A computational notebook on a minibinder for a lytic transglycosylase

Target: lytic transglycosylase from Pseudomonadota (the sequence may be one domain of it).

Target sequence: MVSGLTAALLTCVLRAGDAMQVPPQLLISVMSVEGGAIGTVAHNRNATEDLGLMQINTGAWLDLVAQAQFGGNQRDAYVRLRDDGCYNIEVGAWILSRAIASEGGDVWAGVGRYHSNTPALKRGYAIKVKEAYERLFSRPG
Starting binder sequence: MTEEEKEEKLEEAFEEFEEELESSDPSTSREDLLEKIVEFVEKFVESFGGASPENWPYYFRFVAYLLDLRDEKLA

Computed backbone of the complex, before any changes:
């Protein structure tokens, strides 16, 4: 389970999922696989970083987020994504929603696209998230 | 709490929200209904002693049901 997930963060998952039409259970499953926390920064070999609860990649998303909601201010967008758990979840839900739409509504293909466009990595990620979903939200084994 | 006791709490919480939804004004907005859902979810989590990983299946079954009821009412 995601470190630091509280009742307050659960309400942010509900709001983000509702706004983006993404099941909250799916968001939790992605967060579980990503393993991030508020303030987490993971450094990638290509000089990009993955930020916060949803591990949002700066190379893929920082410019878009900055232009859309921060008047182009990349530093403000970066700090907000890193440190604001609810905002991070909102942006992650939006990214996942776009990924699912890009796959024609195919939920698990969309989940894979959230991680990578590389076919083997895409499939591997979708398997991990589906396994987490079943472990967390199906009957206990 | 036993699994049977957790199921009973879930069923009681479903009934409580159903009554709240039935008593709400037909003009209640989608946003107002989401706020009611948030309040009921917070209360439900607290009835389990707060957020605990072993209880997430119950929290999300509650959430899923409440969101479905809201969508039916707004339809």
């Amino acid at each position: 389970m995601v470190s630091g997930l509280t009742a307050a963060l659960l309400t942010c998952v509900l709001r983000a999922g509702d706004a983006m039409q993404v099941p909250p259970q799916l968001l939790i499953s992605v967060m579980s696989v990503e393993g991030g926390a508020i303030g987490t920064v993971a450094h990638n070999r290509n000089a990009t970083e993955d930020l916060g609860l949803m591990q949002i990649n700066t190379g893929a998303w920082l410019d878009l987020v900055a232009q859309a909601q921060f008047g182009g201010n990349q530093r403000d967008a970066y700090v907000r994504l890193r440190d604001d758990g609810c905002y991070n979840i909102e942006v992650g839900a939006w990214i996942l929603s776009r990924a699912i739409a890009s796959e024609g509504g195919d939920v698990w293909a969309g989940v894979g696209r959230y991680h990578s466009n590389t076919p083997a990595l895409k499939r591997g990620y979708a398997i991990k998230v589906k396994e987490a979903y079943e472990r967390l939200f199906s009957r206990p084994g | 709490m036993t699994e049977e006791e957790k199921e009973e709490k879930l069923e009681e919480a479903f009934e409580e929200f159903e009554e709240e939804l039935e008593s709400s004004d037909p003009s209640t907005s989608r946003e107002d209904l989401l706020e009611k859902i948030v309040e009921f979810v917070e209360k439900f989590v607290e009835s389990f002693g707060g957020a605990s990983p072993e209880n997430w299946p119950y929290y999300f079954r509650f959430v899923a049901y409440l969101l479905d009821l809201r969508d039916e009412k707004l339809a």

Every complex described here was generated by a model, and every binding effect was predicted by scoring that modelled interface; nothing was measured.

1. The first mutant carried L34V, a substitution in the binder's second helix. The parent was the starting sequence, whose placement on the target was not modelled with confidence, so no contacts could be assigned to Leu34. The predicted effect was negative, and the parent was kept. Val34 had no reliable placement either. Valine is shorter than leucine, and the lost bulk may have mattered, but no contacts were available to test that idea.

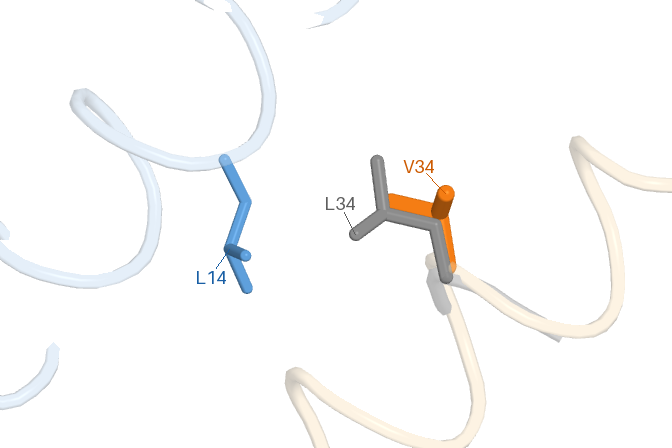
Close-up of L34V, with the old side chain in gray, the new one in orange and the target's Leu14 in blue. Dashes in these pictures mark polar contacts in a single prediction; the discussion ignores those that don't recur across predictions.

2. R70M was made in the same starting sequence, near the end of the binder's third helix. It replaced a long, positively charged side chain with an uncharged one of similar length. Arg70 had no dependable contacts in the parent model. The substitution had a negative predicted effect and was not carried forward. The mutant's pose was also uncertain; loss of the positive charge is a possible reason, not one the model could show.

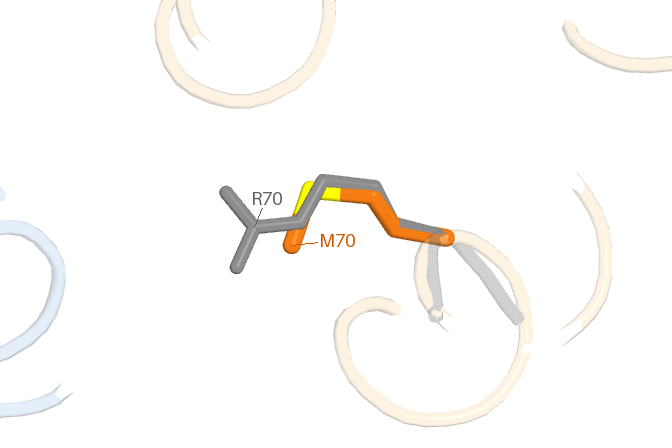
Close-up of R70M, in which no target residue is close enough to be drawn.

3. The next mutant had E35D, in the second helix, again in the starting sequence. Aspartate keeps the negative charge of glutamate on a side chain one carbon shorter. What Glu35 touched in the parent could not be said with confidence. The predicted effect was neutral, and the parent sequence stayed unchanged. No trustworthy contacts emerged for Asp35. The retained charge may explain why so little changed.

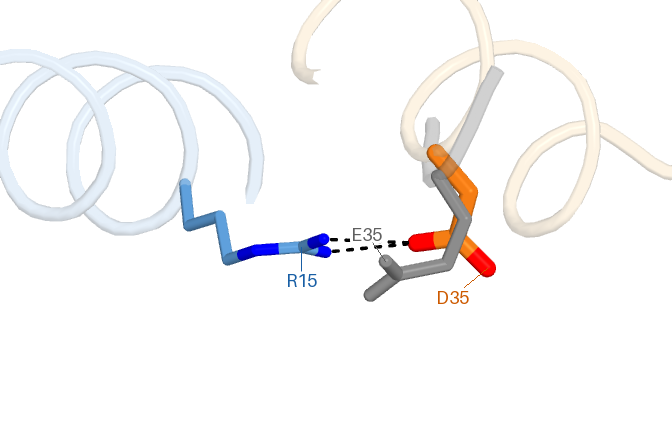
Close-up of E35D, with the target's Arg15 drawn.

4. Position 70 was then changed to histidine, R70H, still in the starting sequence. As before, Arg70 had no contacts that could be relied on. Here too the predicted effect was negative, so arginine was retained. His70 was not confidently placed. Histidine is mostly uncharged near neutral pH, so this result, like that of R70M, would fit a need for a full positive charge at the position, though the models did not reveal a partner for it.

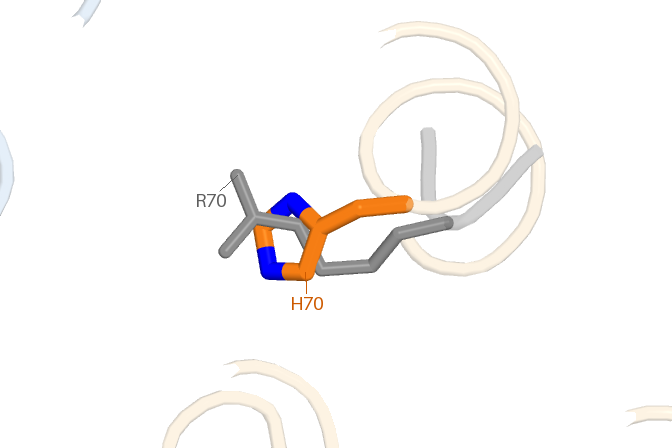
Close-up of R70H, in which no target residue is close enough to be drawn.

5. A64D put an acidic side chain in the third helix in place of alanine's small methyl group. The parent was still the starting sequence, and its uncertain pose gave no contacts for Ala64. The predicted effect was strongly positive, and A64D was carried forward into a new parent sequence. The mutant now had a confident interface, in which Asp64 hydrogen-bonded to the target's Gln25 and lay against Phe137. A likely reason is that aspartate offers a polar partner to Gln25, which alanine cannot.

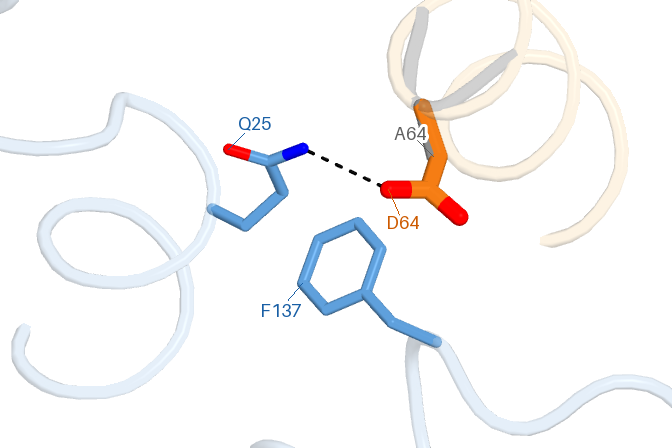
Close-up of A64D, with the target's Gln25 and Phe137 drawn.

6. With A64D in the parent, A51L enlarged a small residue in the loop before the third helix. Ala51 had rested on the target's Thr6 and hydrogen-bonded to it through its own backbone. The predicted effect was neutral, and alanine was kept. Leu51 touched Thr6 and Ala7, but the whole pose moved. The binder's Leu34 exchanged Leu14 for Arg15, Trp56 reached Ile28 and Phe60 reached Leu14, while Val41 lost Leu10 and Val45 lost Ala7. The added greasy surface was perhaps offset by these losses.

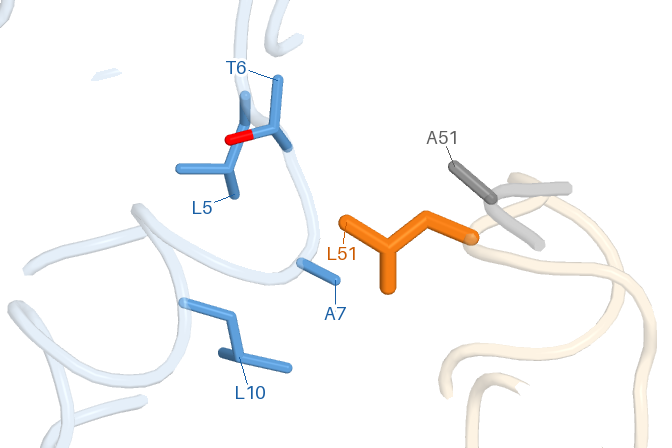
Close-up of A51L, with the target's Leu5, Thr6, Ala7 and Leu10 drawn.

7. V38I, in the second helix, added one carbon to a side chain that already sat against the target's Thr11, Leu14 and Arg15. The parent carried A64D. The predicted effect was positive, and V38I joined A64D in the parent sequence. Ile38 kept the same three neighbors. Elsewhere, Phe60 gained Val2, while Ala51 lost Thr6 and Leu67 lost Leu14. The extra carbon probably filled the existing contact a little more fully.

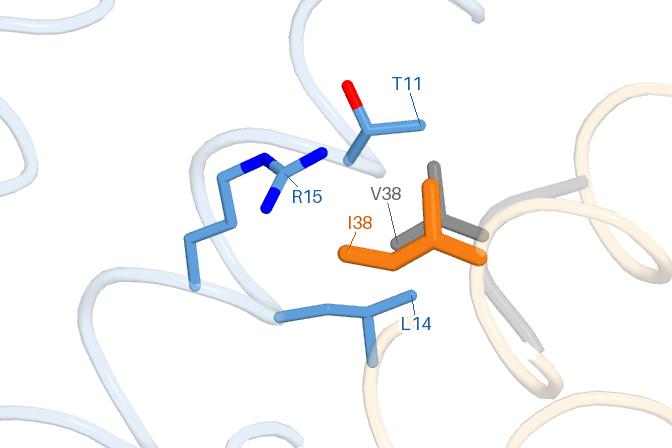
Close-up of V38I, with the target's Thr11, Leu14 and Arg15 drawn.

8. Position 34 was revisited with L34R, now in the A64D/V38I parent. Leu34 had packed against the target's Leu14 and Asp18. For this mutant the predicted effect was strongly negative, and leucine remained. Arg34 did form a salt bridge with Asp18, but it also came close to the like-charged Arg15 and no longer touched Leu14. Repulsion from Arg15 may have outweighed the new bridge. Trp56, Phe60 and Ala51 also changed neighbors, so the loss may not have been purely local.

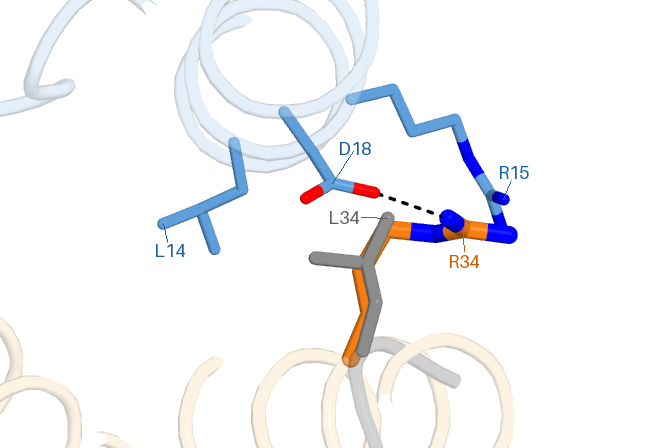
Close-up of L34R, with the target's Leu14, Arg15 and Asp18 drawn.

9. E35P was placed in the same A64D/V38I parent. There Glu35 formed a salt bridge with the target's Arg15, from within the second helix. The predicted effect was strongly negative, and the substitution was dropped. Pro35 kept no lasting contact with the target, and Leu34 lost Leu14. Proline carries no charge to pair with Arg15, which probably accounts for part of the drop; it also fits poorly inside a helix.

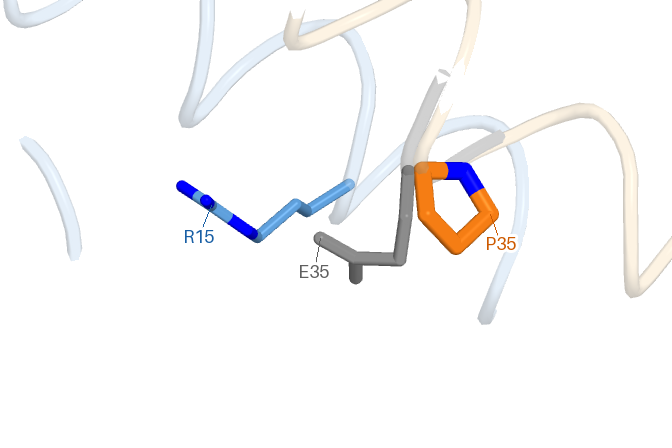
Close-up of E35P, with the target's Arg15 drawn.

10. L34N kept the A64D/V38I parent and swapped leucine's greasy side chain for a polar amide. The original Leu34 lay against Leu14 and Asp18 of the target. The predicted effect was again strongly negative, and leucine was retained. The model gave no confident placement for the mutant, so no contacts can be credited to Asn34. A polar side chain is presumably a poor replacement next to Leu14.

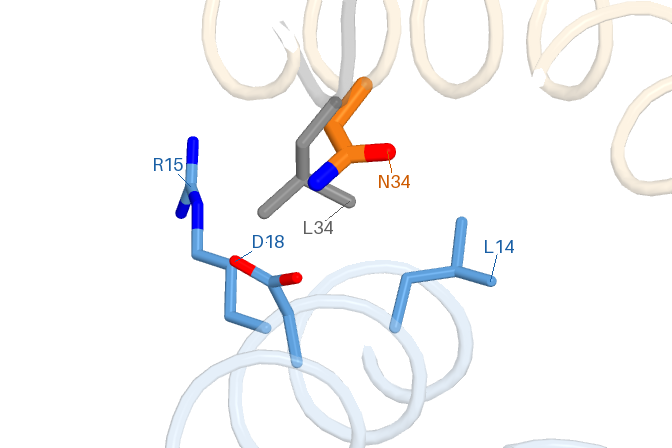
Close-up of L34N, with the target's Leu14, Arg15 and Asp18 drawn.

11. V41I lengthened another second-helix side chain in the A64D/V38I parent, where Val41 packed on the target's Leu10. The predicted effect was neutral, and valine stayed. Ile41 had only light contact with Leu10 and Leu14, and the binder's Leu34 lost its hold on Leu14. Both residues are greasy and close in size, which may be why the exchange made little difference.

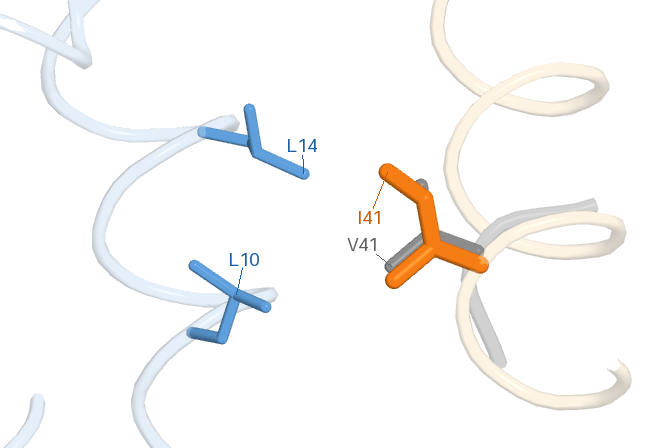
Close-up of V41I, with the target's Leu10 and Leu14 drawn.

12. L67F exchanged leucine for a bulkier aromatic residue in the third helix, with A64D/V38I as the parent. Leu67 had packed on the target's Pro24. The predicted effect was negative, and phenylalanine was not kept. The pose shifted, and Phe67 lay against Asp18 instead. Leu34 lost Leu14, Val45 lost Ala7, and Arg61 came near the like-charged Arg139, although Trp56 gained Ile28 and Phe60 gained Leu10. The ring may simply have been too large for leucine's place.

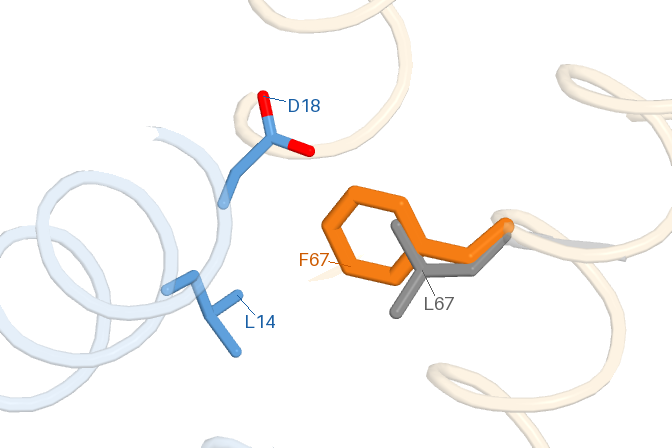
Close-up of L67F, with the target's Leu14 and Asp18 drawn.

13. I37Y, in the second helix of the same A64D/V38I parent, replaced a greasy side chain with a larger aromatic one bearing a hydroxyl. Ile37 had only grazed the target's Leu14. The predicted effect was strongly negative, and isoleucine was kept. Tyr37 had no confident placement. So large a change is hard to explain from the slight contact that was lost; tyrosine's size may have disturbed the fit more widely.

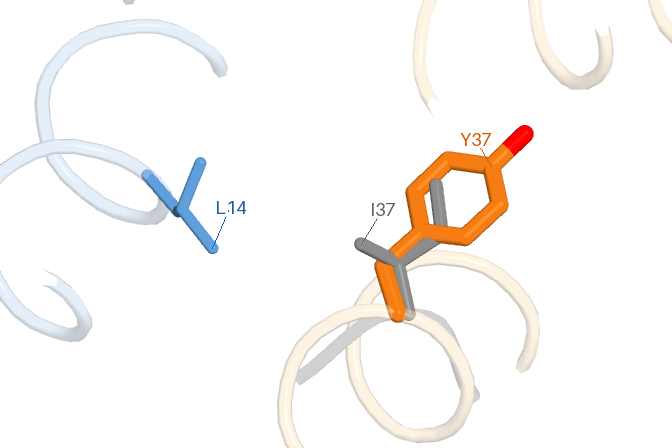
Close-up of I37Y, with the target's Leu14 drawn.

14. L34F tested a large aromatic side chain at position 34, with the parent still A64D/V38I. The leucine there touched the target's Leu14 and Asp18. The predicted effect was strongly negative, and the parent was unchanged. Yet Phe34 packed on Leu14, Arg15 and Asp18, one neighbor more than before. The local contacts therefore do not explain the result. Phenylalanine's extra bulk may have strained the fit, since Trp56, Phe60 and Ala51 all changed partners.

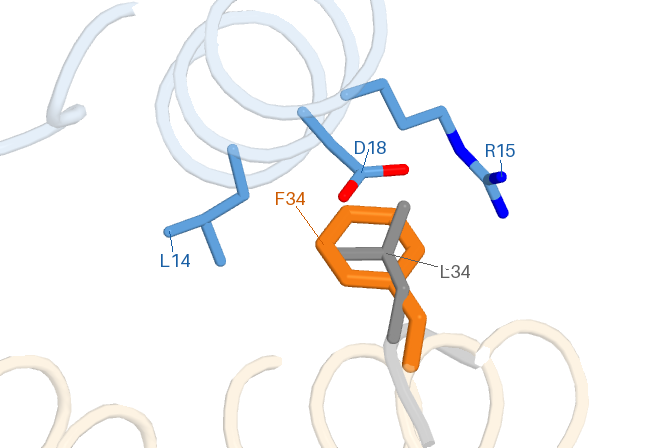
Close-up of L34F, with the target's Leu14, Arg15 and Asp18 drawn.

15. W56Q, near the start of the third helix, replaced a large aromatic side chain with a smaller polar one. In the A64D/V38I parent, Trp56 lay across the target's Leu5, Thr6 and Leu10. The predicted effect was positive, and W56Q was added to the parent sequence. Gln56 packed on Met1 and Val2, and its side chain hydrogen-bonded to the backbone of Val2. Ala51 regained Thr6 and Leu67 regained Leu14, while Phe60 lost Val2. The new hydrogen bond, which suits a polar amide, is a plausible source of the gain.

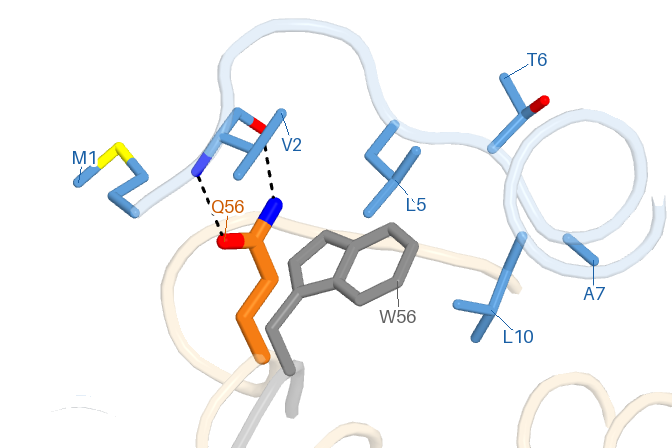
Close-up of W56Q, with the target's Met1, Val2, Leu5, Thr6, Ala7 and Leu10 drawn.

16. Y59V/Y65L changed two tyrosines of the third helix together in the A64D/V38I/W56Q parent. Tyr59 had slight contact with the target's Leu10, and Tyr65 an equally slight one with Arg139. The predicted effect was positive, and both substitutions were carried forward. Val59 still only brushed Leu10, whereas Leu65 now packed on Arg139. Ala51 moved from Thr6 to Leu5, which Gln56 also reached. The firmer contact at Arg139 may have helped, but the two changes were never tested apart, so neither can claim the gain.

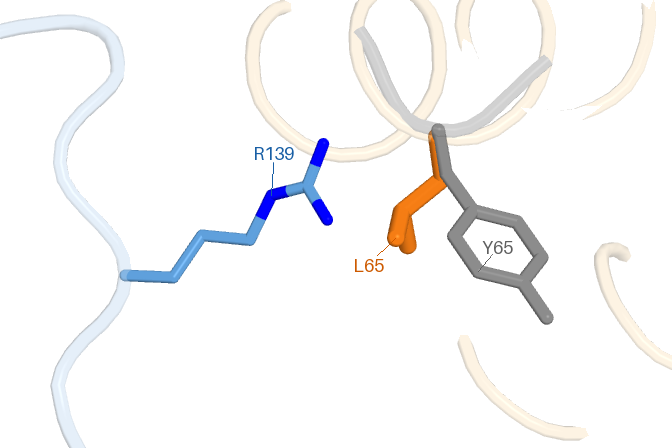
Close-up of Y65L, with the target's Arg139 drawn.

17. E42Q, in the second helix, was made in the A64D/V38I/W56Q/Y59V/Y65L parent. It removed a negative charge while keeping the side chain's length and polarity. Glu42 had hydrogen-bonded to the target's Thr11. The predicted effect was neutral, and glutamate was retained. Gln42 hydrogen-bonded to Thr11 as well, which suggests that the polar contact counts for more here than the charge.

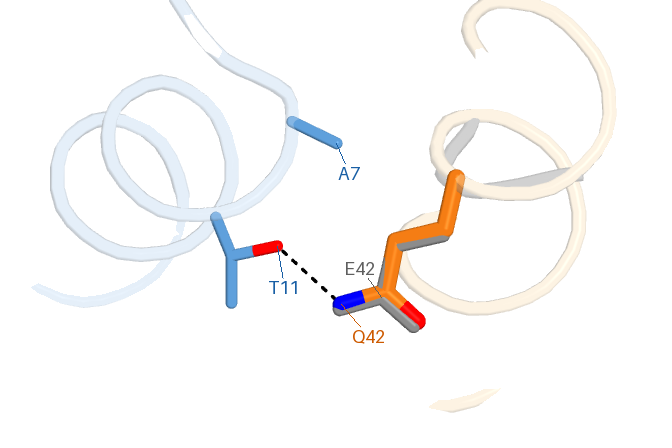
Close-up of E42Q, with the target's Ala7 and Thr11 drawn.

The best design overall was therefore the parent of that mutant, carrying A64D, V38I, W56Q, Y59V and Y65L. Its predicted effect relative to the starting sequence was strongly positive, and its modelled interface was confident.

Final binder sequence: MTEEEKEEKLEEAFEEFEEELESSDPSTSREDLLEKIIEFVEKFVESFGGASPENQPYVFRFVDLLLDLRDEKLA

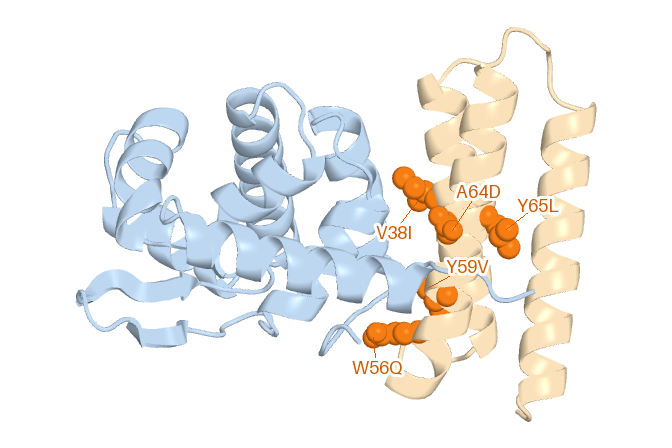
The whole final complex, with the target in pale blue, the binder in pale orange and the side chains that differ from the start as orange spheres.

What this target wants from a binder, as far as the predictions go, is a greasy strip bordered by well-placed charges. In the second helix, position 34 favored leucine against Leu14 and Asp18: valine, asparagine, arginine and phenylalanine were all predicted to be worse. Position 38 favored isoleucine over valine beside Thr11, Leu14 and Arg15, while position 41 accepted either. Position 37 favored isoleucine over tyrosine.

The charged partners followed the target's own charges. Glu35 faced Arg15, and proline there was costly; aspartate looked neutral, but only before the pose was confident. In the final model Arg70 paired with Asp18, which agrees with the losses seen for methionine and histidine, though those too were tested without a confident pose. Arg30 also paired with Asp18, and Asp68 with Arg139, but neither was varied. At position 42, glutamate and glutamine served Thr11 equally well.

In the third helix, aspartate at position 64 brought the largest predicted gain; in the final model it met Gln25, Phe137 and Arg139. Glutamine was favored over tryptophan at position 56, near Met1 and Val2, and leucine over phenylalanine at position 67, near Leu14 and Pro24. Leucine at 65 and valine at 59 were favored only as a pair. Phe60, never varied, covered Leu5, Ile28, Leu136 and Phe137.

The predictions advise against bulky aromatics at positions 34, 37 and 67, positive charge beside Arg15, and proline within the second helix. They also show that adding a contact is no guarantee of a gain, as L34F and L34R both illustrate.